The surface this binder covers is a stretch of β-strand carrying two acidic side chains, flanked by a helix with an exposed phenylalanine, a second helix bearing positive charges, and a loop. It belongs to a bacterial transposase IS200-like domain-containing protein, and the binder is a nanobody of 126 residues. None of these binders has been made or tested, and every structure and outcome is a computed prediction.

Target sequence: MSLFKNKYRIESIRLPEYDYSTPGYYFITICTKNRENLFGEIIHGKLIKTPSAKIVGRCWFDLPNHFRQCALDEFIIVPNHIHGIIVIPDNQTITAVETGLKPVSTLADNANKRYSLSEMVRAFKTFSARRINELHNSTGQQFWQTGYYERIIRNESELFHIRGYIKNNPINWGRDRNNI

Starting nanobody: QVQLQESGGGLVQAGGSLTLSCAVSGLTDDTYPLGWFRQAPGKEREFVAAINLYGSRTYYTDSVKGRFTISRDNAKNTVFLQMNSLKPEDTAVYYCAASDRASLIRIGSVSFYDYWGQGTQVTVSS

Here is the predicted structure of the unmutated complex.
Amino acid sequence: MSLFKNKYRIESIRLPEYDYSTPGYYFITICTKNRENLFGEIIHGKLIKTPSAKIVGRCWFDLPNHFRQCALDEFIIVPNHIHGIIVIPDNQTITAVETGLKPVSTLADNANKRYSLSEMVRAFKTFSARRINELHNSTGQQFWQTGYYERIIRNESELFHIRGYIKNNPINWGRDRNNI
Amino acid sequence: QVQLQESGGGLVQAGGSLTLSCAVSGLTDDTYPLGWFRQAPGKEREFVAAINLYGSRTYYTDSVKGRFTISRDNAKNTVFLQMNSLKPEDTAVYYCAASDRASLIRIGSVSFYDYWGQGTQVTVSS
């Protein structure tokens, strides 16, 4: 098994030819600086969370409060990284259809701007790092590795397999490429 | 492991109120959407309300918005549904549901929830 995936994560952030505000499902991996095991220990397939891990979870689930176009699919925290699926819905109809709720009224202004994936991830990294540093009285210390891994999920079969990967990731931690 | 037990159902006159409770055991503190669903005779089980632990965000189907309030007591691992201004069309078996996965786009979807209570009957007479 090679380190190609870790290098790929960094390089995929620098591929400007794709518009990451496009509606779709995006698989995300974000690692701690130096891959330190700051989120806890896996015991019987479950993460026993540190206070930092709890902050990370709260910040992840707060993303839709900051970005109307951010919907959240599966998410997991493991000792030195997180995996999640961020969904950017088209015309805000995906969430309404799945929940049975009425569609949110469309914005009537001339800028139907959608926030990019990178803006959402940057906000998550900034808010979570700030709160963790406040907890540890370490303001200004870098918490997350620079950059992140992203993968565009292309179809329902791929989504099904990635959801399964996320759900089972704590069980597979002993074999995880980021477990150093 | 995850177990859910509803209580508080019964017969009430239109315009009245009921509070449903659901005792939850076996969940960790990770990610715990908790929801209420209902099934009227001859109909599919439908979403009523849900709450997530993080951010205390609540979700309601349109027909109950402003009348029903979901809340959670994490110290007692209990979720509540306060039902006010009840109507005959609210008559149904009400189910508490839980998921040990994080997802907000599926919070109103029956298939997202793996753990269900036995249900409690609510009957609203006119």

Numbering runs sequentially along each chain and follows no antibody scheme. At the start, the nanobody lays its third binding loop, CDR3, along the target strand around Leu72, while CDR2 meets the helix that carries target Phe61. Each round makes one or two replacements in the template, meaning the best design so far.

## Round 1

Problem: What does p.Ile105Tyr, which puts an aromatic ring into CDR3, do to the design?

Solution: It is predicted to diminish binding. Binder Ile105 rests against target Ala71, Leu72, Asp73 and Glu98, and its backbone hydrogen-bonds to that of Leu72. The tyrosine variant cannot be placed reliably, so its contacts are unknown, but the long ring may fit poorly where a compact side chain sits.

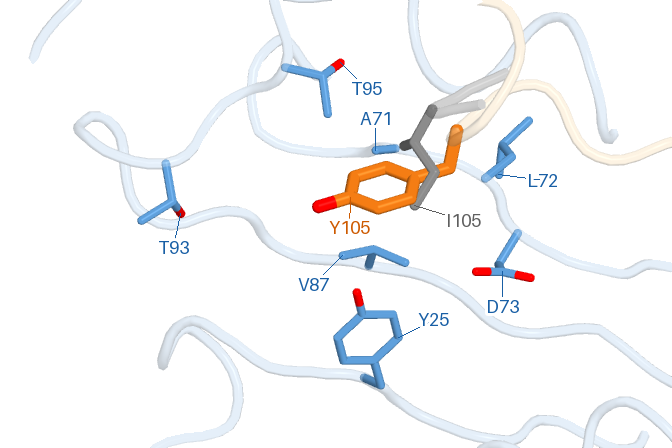
The p.Ile105Tyr replacement, with the old side chain in gray, the new one in orange, and target residues including Tyr25, Ala71 and Leu72 in blue. Here and below, any dashes link polar atoms that lie close in one sampled model; the text follows the consensus of the predictions, so the two can differ.

## Round 2

Problem: How does the design fare when p.Ile105Gly removes that side chain altogether?

Solution: It scores far below the template, and no dependable binding arrangement emerges. Glycine has nothing to lay against target Ala71 and Leu72, and its flexibility probably loosens the backbone pairing as well.

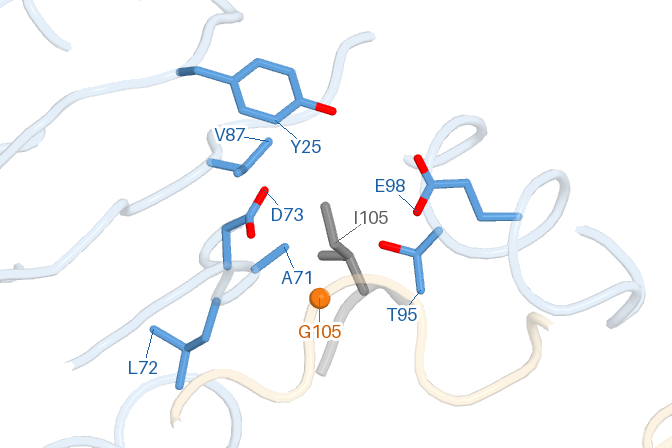
The p.Ile105Gly variant laid onto the earlier pose, near target Ala71, Leu72 and Asp73.

## Round 3

Problem: Near the start of CDR3, p.Ser99Thr adds a methyl group. What follows?

Solution: The modelled interface improves, and this variant becomes the template. Neither serine nor threonine here touches the target consistently, so contacts do not explain the gain. One possibility is that β-branched threonine steadies the base of the loop.

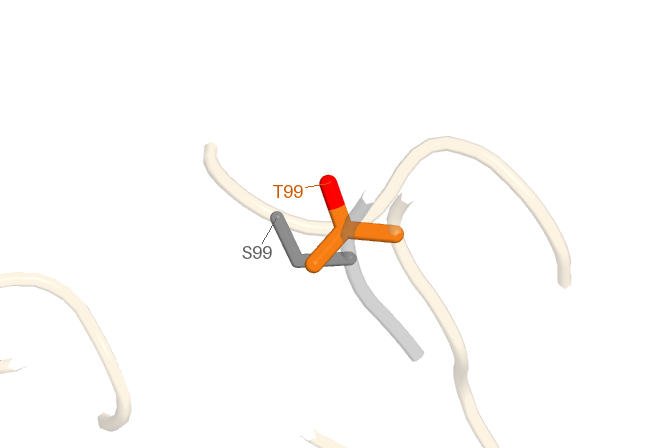
The p.Ser99Thr replacement, with no target residue near enough to draw.

## Round 4

Problem: What is the effect of p.Ile105Ala, which leaves only a methyl group at this CDR3 position?

Solution: The variant is a much poorer predicted binder. In the current template, Ile105 nestles among target Tyr25, Ala71, Leu72 and Asp73, whereas the alanine variant has no trustworthy placement. Alanine is less flexible than glycine yet also suffers badly, which suggests that the missing nonpolar bulk matters.

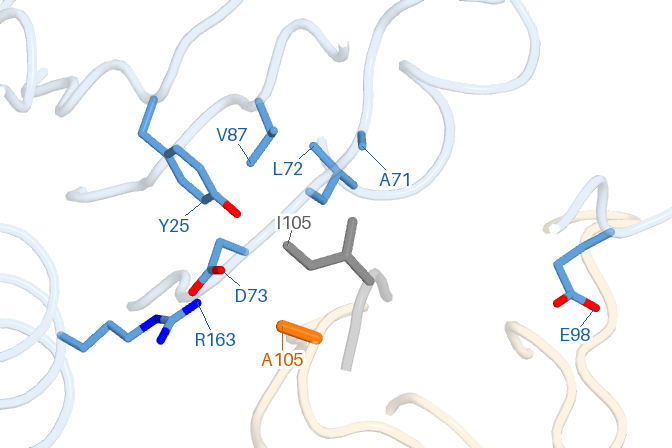
The p.Ile105Ala replacement beside target Tyr25, Ala71 and Leu72.

## Round 5

Problem: Two leucines enter CDR3 through p.Ser103Leu and p.Ile105Leu. How does the pair compare with the template?

Solution: It scores far below, and its position on the target is uncertain. Binder Ser103 normally hydrogen-bonds to target Asp73 and lies against Glu74, an acidic setting that may suit a large greasy group poorly. At binder position 105, leucine keeps isoleucine's size but moves its branch point. Either replacement, or both, could be responsible.

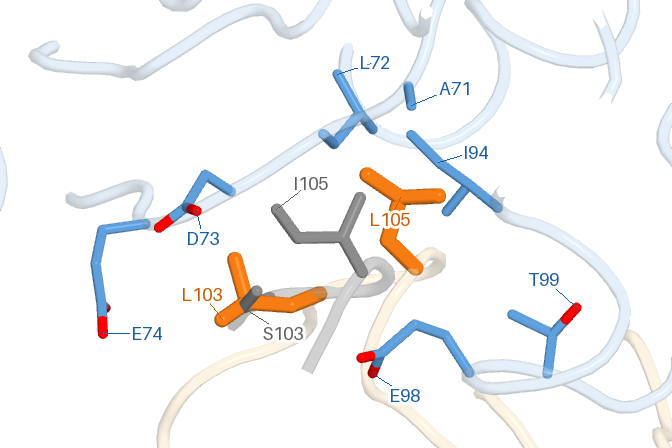
The p.Ser103Leu and p.Ile105Leu replacements with target Leu72, Asp73 and Glu74.

## Round 6

Problem: What happens when p.Ser103Ala takes the hydroxyl off this CDR3 serine?

Solution: Predicted binding is essentially unchanged, and the template keeps its serine. Alanine gives up the hydrogen bond to target Asp73 but still lies against Asp73 and Glu74. Elsewhere, binder Arg106 loses its salt bridge to target Glu74, while binder Arg57 gains a hydrogen bond to the backbone of target Pro64. The hydroxyl appears dispensable, though these exchanges may mask a contribution.

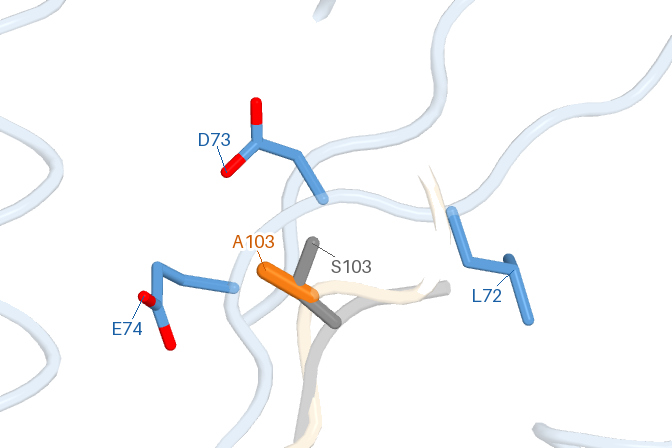
The p.Ser103Ala replacement next to target Leu72, Asp73 and Glu74.

## Round 7

Problem: CDR2 exchanges two tyrosines through p.Tyr54Gln and p.Tyr59Leu. Which way does the prediction move?

Solution: The modelled interface deteriorates, and the nanobody sits differently. Binder Tyr54 covers target Gly57 and Arg58, whereas glutamine meets Arg58 and Phe61. Binder Tyr59 leans on target Leu101, whereas leucine only grazes Ala96 and Val97. Losing the Leu101 contact is a plausible cost, but the two effects cannot be separated.

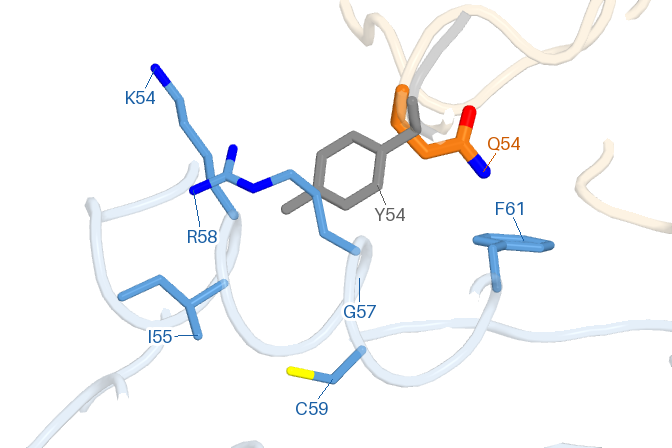
The p.Tyr54Gln replacement near target Gly57, Arg58 and Phe61.

## Round 8

Problem: How does CDR3 respond to p.Ser103Val, which brings in a branched, nonpolar side chain?

Solution: The replacement is predicted to diminish binding sharply. Serine fits closely against target Asp73 and Glu74, but with valine the complex has no reliable geometry. Since alanine is tolerated, the missing hydroxyl is an unlikely cause. Crowding against the strand is more plausible, and would also fit the leucine result in round 5.

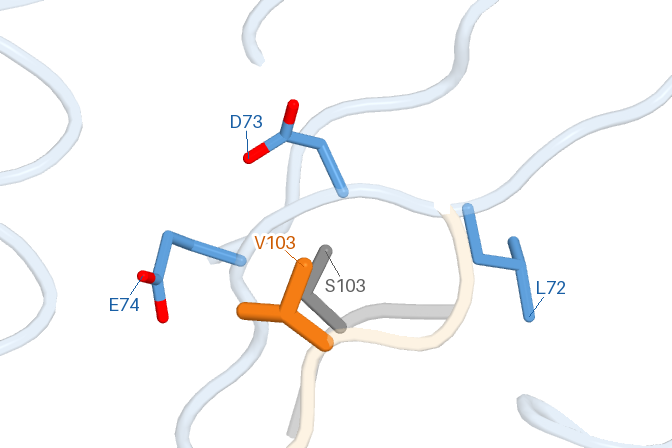
The p.Ser103Val replacement alongside target Leu72, Asp73 and Glu74.

## Round 9

Problem: Together, p.Tyr54Val and p.Arg57Tyr relocate a tyrosine within CDR2 and remove a positive charge. What is the result?

Solution: The variant is a better predicted binder, and both replacements enter the template. Binder Arg57 hydrogen-bonds to target Asn65, while the tyrosine replacing it lies against target Phe61 and Asp62 and hydrogen-bonds to that aspartate. Binder Val54 makes no lasting contact here, giving up target Gly57 and Arg58. A ring tipped with a hydroxyl seems well suited to adjacent aromatic and acidic residues, although neither replacement is tested alone.

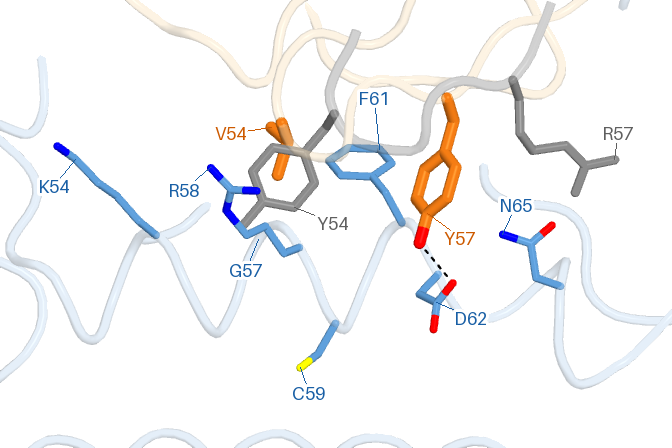
The p.Tyr54Val and p.Arg57Tyr replacements with target Arg58, Phe61, Asp62 and Asn65.

## Round 10

Problem: What comes of p.Ala102Gln, a longer and more polar side chain in CDR3?

Solution: The design scores far below the template. Like alanine, glutamine contacts target Phe61 and Phe75, and it adds a backbone hydrogen bond to Phe75, while binder Arg101 gains a salt bridge to target Glu74. However, target Asp73 loses its bonds to binder Ser103 and Arg106, and binder Tyr57 no longer rests on target Asp62. Fitting glutamine beside two aromatic rings may disturb the neighboring contacts.

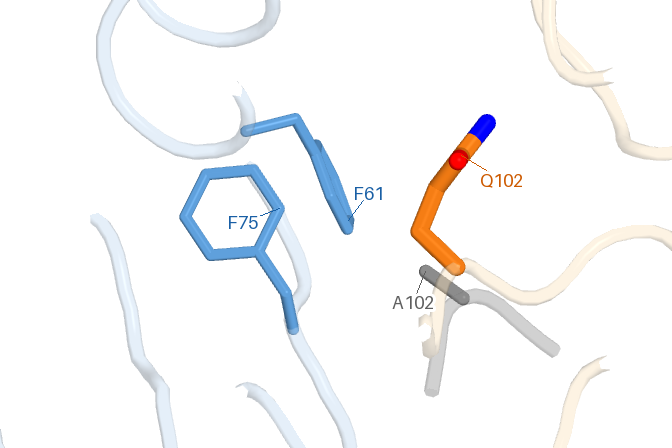
The p.Ala102Gln replacement beside target Phe61 and Phe75.

## Round 11

Problem: With p.Arg106Leu, a charged CDR3 residue becomes nonpolar. How does the interface respond?

Solution: The modelled interface deteriorates greatly. Binder Arg106 forms salt bridges with target Asp73 and Glu74, despite lying near the like charge of target Arg163. Leucine merely brushes these residues, the nanobody moves, and binder Ser103 loses its hydrogen bond to Asp73. Pairing with the acids seems to outweigh any repulsion, and a new bridge from binder Arg101 to target Glu74 does not rescue the design.

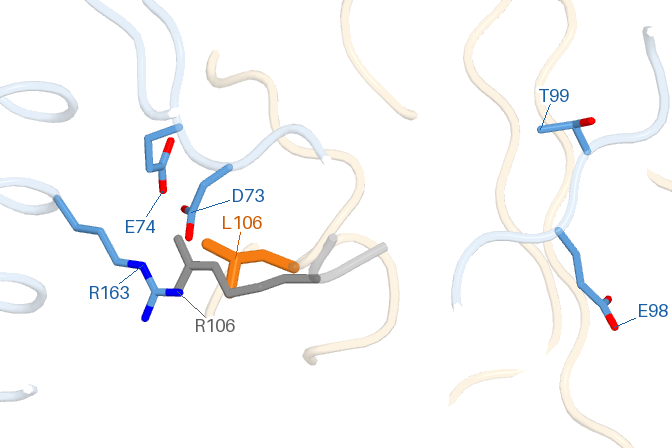
The p.Arg106Leu replacement among target Asp73, Glu74 and Arg163.

## Round 12

Problem: What do p.Tyr57Met in CDR2 and p.Asp100Gln in CDR3 do in combination?

Solution: They are predicted to diminish binding. Methionine touches target Pro103, abandoning the tyrosine's contacts with target Phe61 and Asp62, including the hydrogen bond. Binder position 100 has no regular partner before or after. This points toward the lost tyrosine, though an indirect effect on CDR3 remains possible.

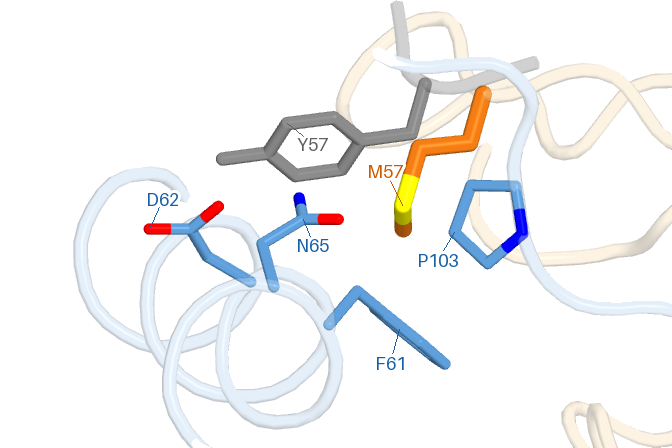
The p.Tyr57Met replacement with target Phe61, Asp62 and Pro103.

## Round 13

Problem: In CDR1, p.Thr28Leu introduces a larger, nonpolar side chain. Where does this variant stand?

Solution: It scores about level with the template and is not carried forward. Threonine and leucine both just skim target Lys46, so this peripheral position probably contributes little either way.

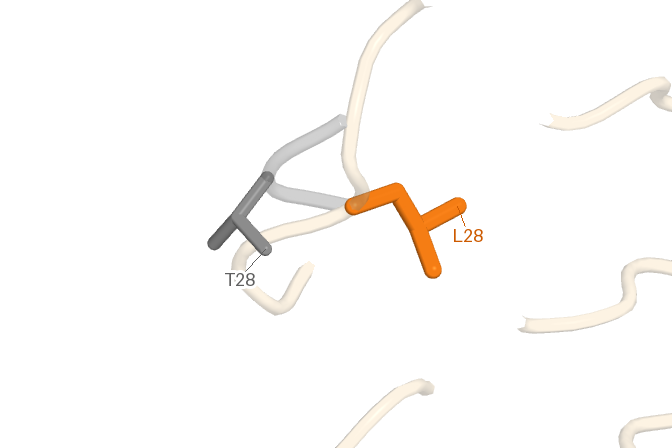
The p.Thr28Leu replacement, with the old binder laid onto the new pose and no target residue close enough to show.

## Round 14

Problem: What is predicted for p.Tyr57Asp in CDR2 combined with p.Ile105Pro in CDR3?

Solution: This is a far poorer predicted binder, with no credible placement. In the template, the backbone of Ile105 hydrogen-bonds with target Leu72 and Thr99, and proline lacks the amide hydrogen used in such pairing. Aspartate at binder position 57 would also remove the ring from target Phe61 and bring negative charge toward target Asp62. Both explanations are plausible, and neither is isolated.

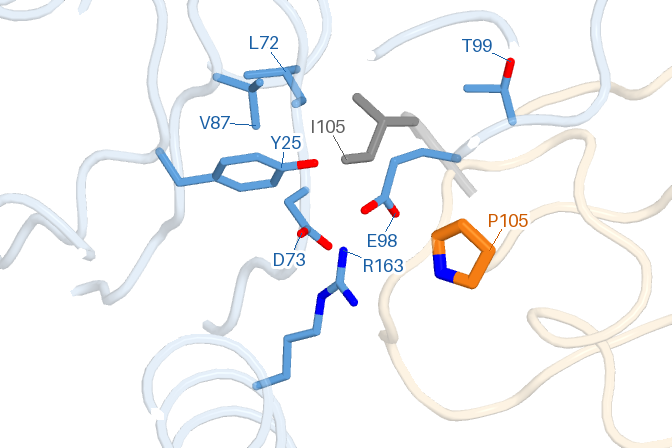
The p.Ile105Pro replacement laid onto the earlier pose, near target Tyr25, Leu72 and Thr99.

## Round 15

Problem: The template has changed since round 2. What does p.Ile105Gly in CDR3 do now?

Solution: Again it scores far below the template. Isoleucine here contacts target Tyr25, Ala71, Leu72, Asp73 and Val87, and without it the nanobody's position becomes uncertain. The replacements adopted elsewhere apparently cannot substitute for this side chain.

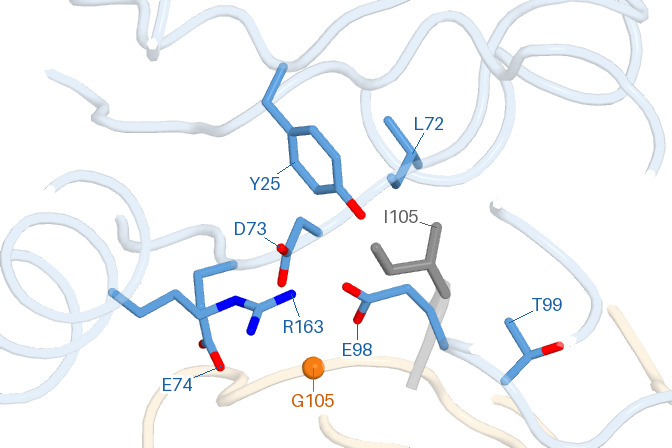
The p.Ile105Gly variant overlaid on the earlier pose, with target Tyr25, Leu72 and Asp73.

## Round 16

Problem: How does p.Pro33Asn, which exchanges a rigid CDR1 residue for a polar one, affect the design?

Solution: It is predicted to boost binding and joins the template. Neither residue holds a contact with the target, but others adjust. Binder Tyr32 now meets target Phe61, and binder Ser103 gains a backbone hydrogen bond with target Glu74. Binder Asp29 trades its salt bridge with target Lys49 for simple packing, while binder Arg101 and Ile105 lose packing against target Lys167 and Leu72, respectively. Removing proline may let CDR1 settle more favorably.

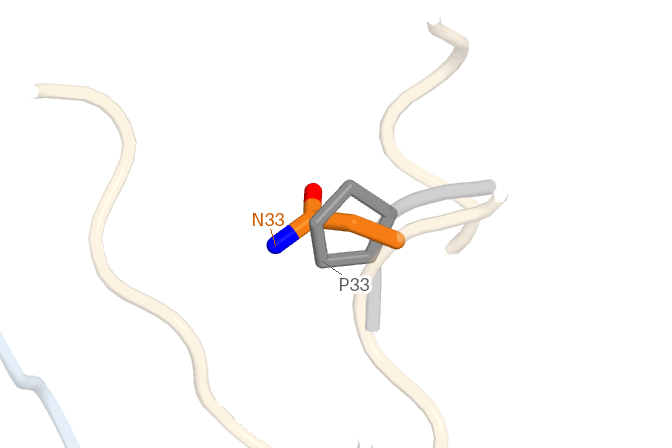
The p.Pro33Asn replacement, with no target residue within drawing distance.

## Round 17

Problem: What happens when p.Leu104Glu places a negative charge in the middle of CDR3?

Solution: The modelled interface deteriorates, so leucine stays. Binder Leu104 touches target Phe61 and Leu72 and pairs with the Leu72 backbone. Glutamate keeps the Leu72 contacts and adds a hydrogen bond to that backbone, but both it and binder Tyr32 are out of touch with Phe61. Binder Ala102 and Ser103 also lose backbone hydrogen bonds with target Glu74. Nonpolar cover for Phe61 is probably worth more than the added bond.

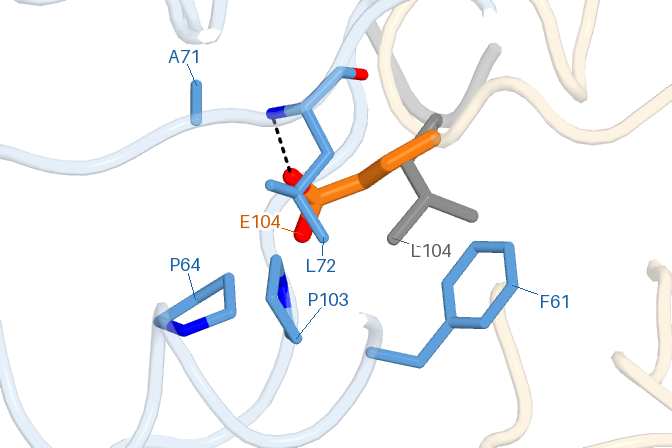
The p.Leu104Glu replacement near target Phe61, Ala71 and Leu72.

## The resulting design

The best design is the one from round 16. It carries p.Pro33Asn, p.Tyr54Val, p.Arg57Tyr and p.Ser99Thr, scores far above the starting nanobody, and has a confidently predicted interface.

Final nanobody: QVQLQESGGGLVQAGGSLTLSCAVSGLTDDTYNLGWFRQAPGKEREFVAAINLVGSYTYYTDSVKGRFTISRDNAKNTVFLQMNSLKPEDTAVYYCAATDRASLIRIGSVSFYDYWGQGTQVTVSS

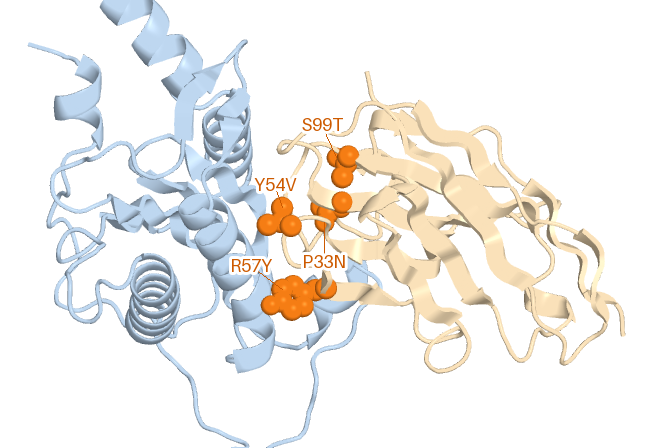
The whole final complex, with the target in pale blue, the binder in pale orange, and side chains that differ from the start as orange spheres.

The predictions favor a binder whose CDR3 positions 102 to 106 fit closely along the target strand. They favor small residues first: alanine at 102 against target Phe61 and Phe75, and serine or alanine at 103. Binder Leu104 and Ile105 supply nonpolar bulk and pair with the backbone of target Leu72, while binder Arg106 answers the charges of target Asp73 and Glu74.

Around that core, the favored design surrounds target Phe61 with binder Tyr32, Asn52, Val54 and Tyr57, the last also hydrogen-bonding to target Asp62, and keeps binder Tyr59 on target Leu101. Binder Asn33 and Thr99 appear to help indirectly. In the binder, the predictions argue against enlarging positions 102 or 103, putting an acid at 104, replacing Ile105 with something smaller or aromatic, and exchanging Arg106 for a nonpolar side chain.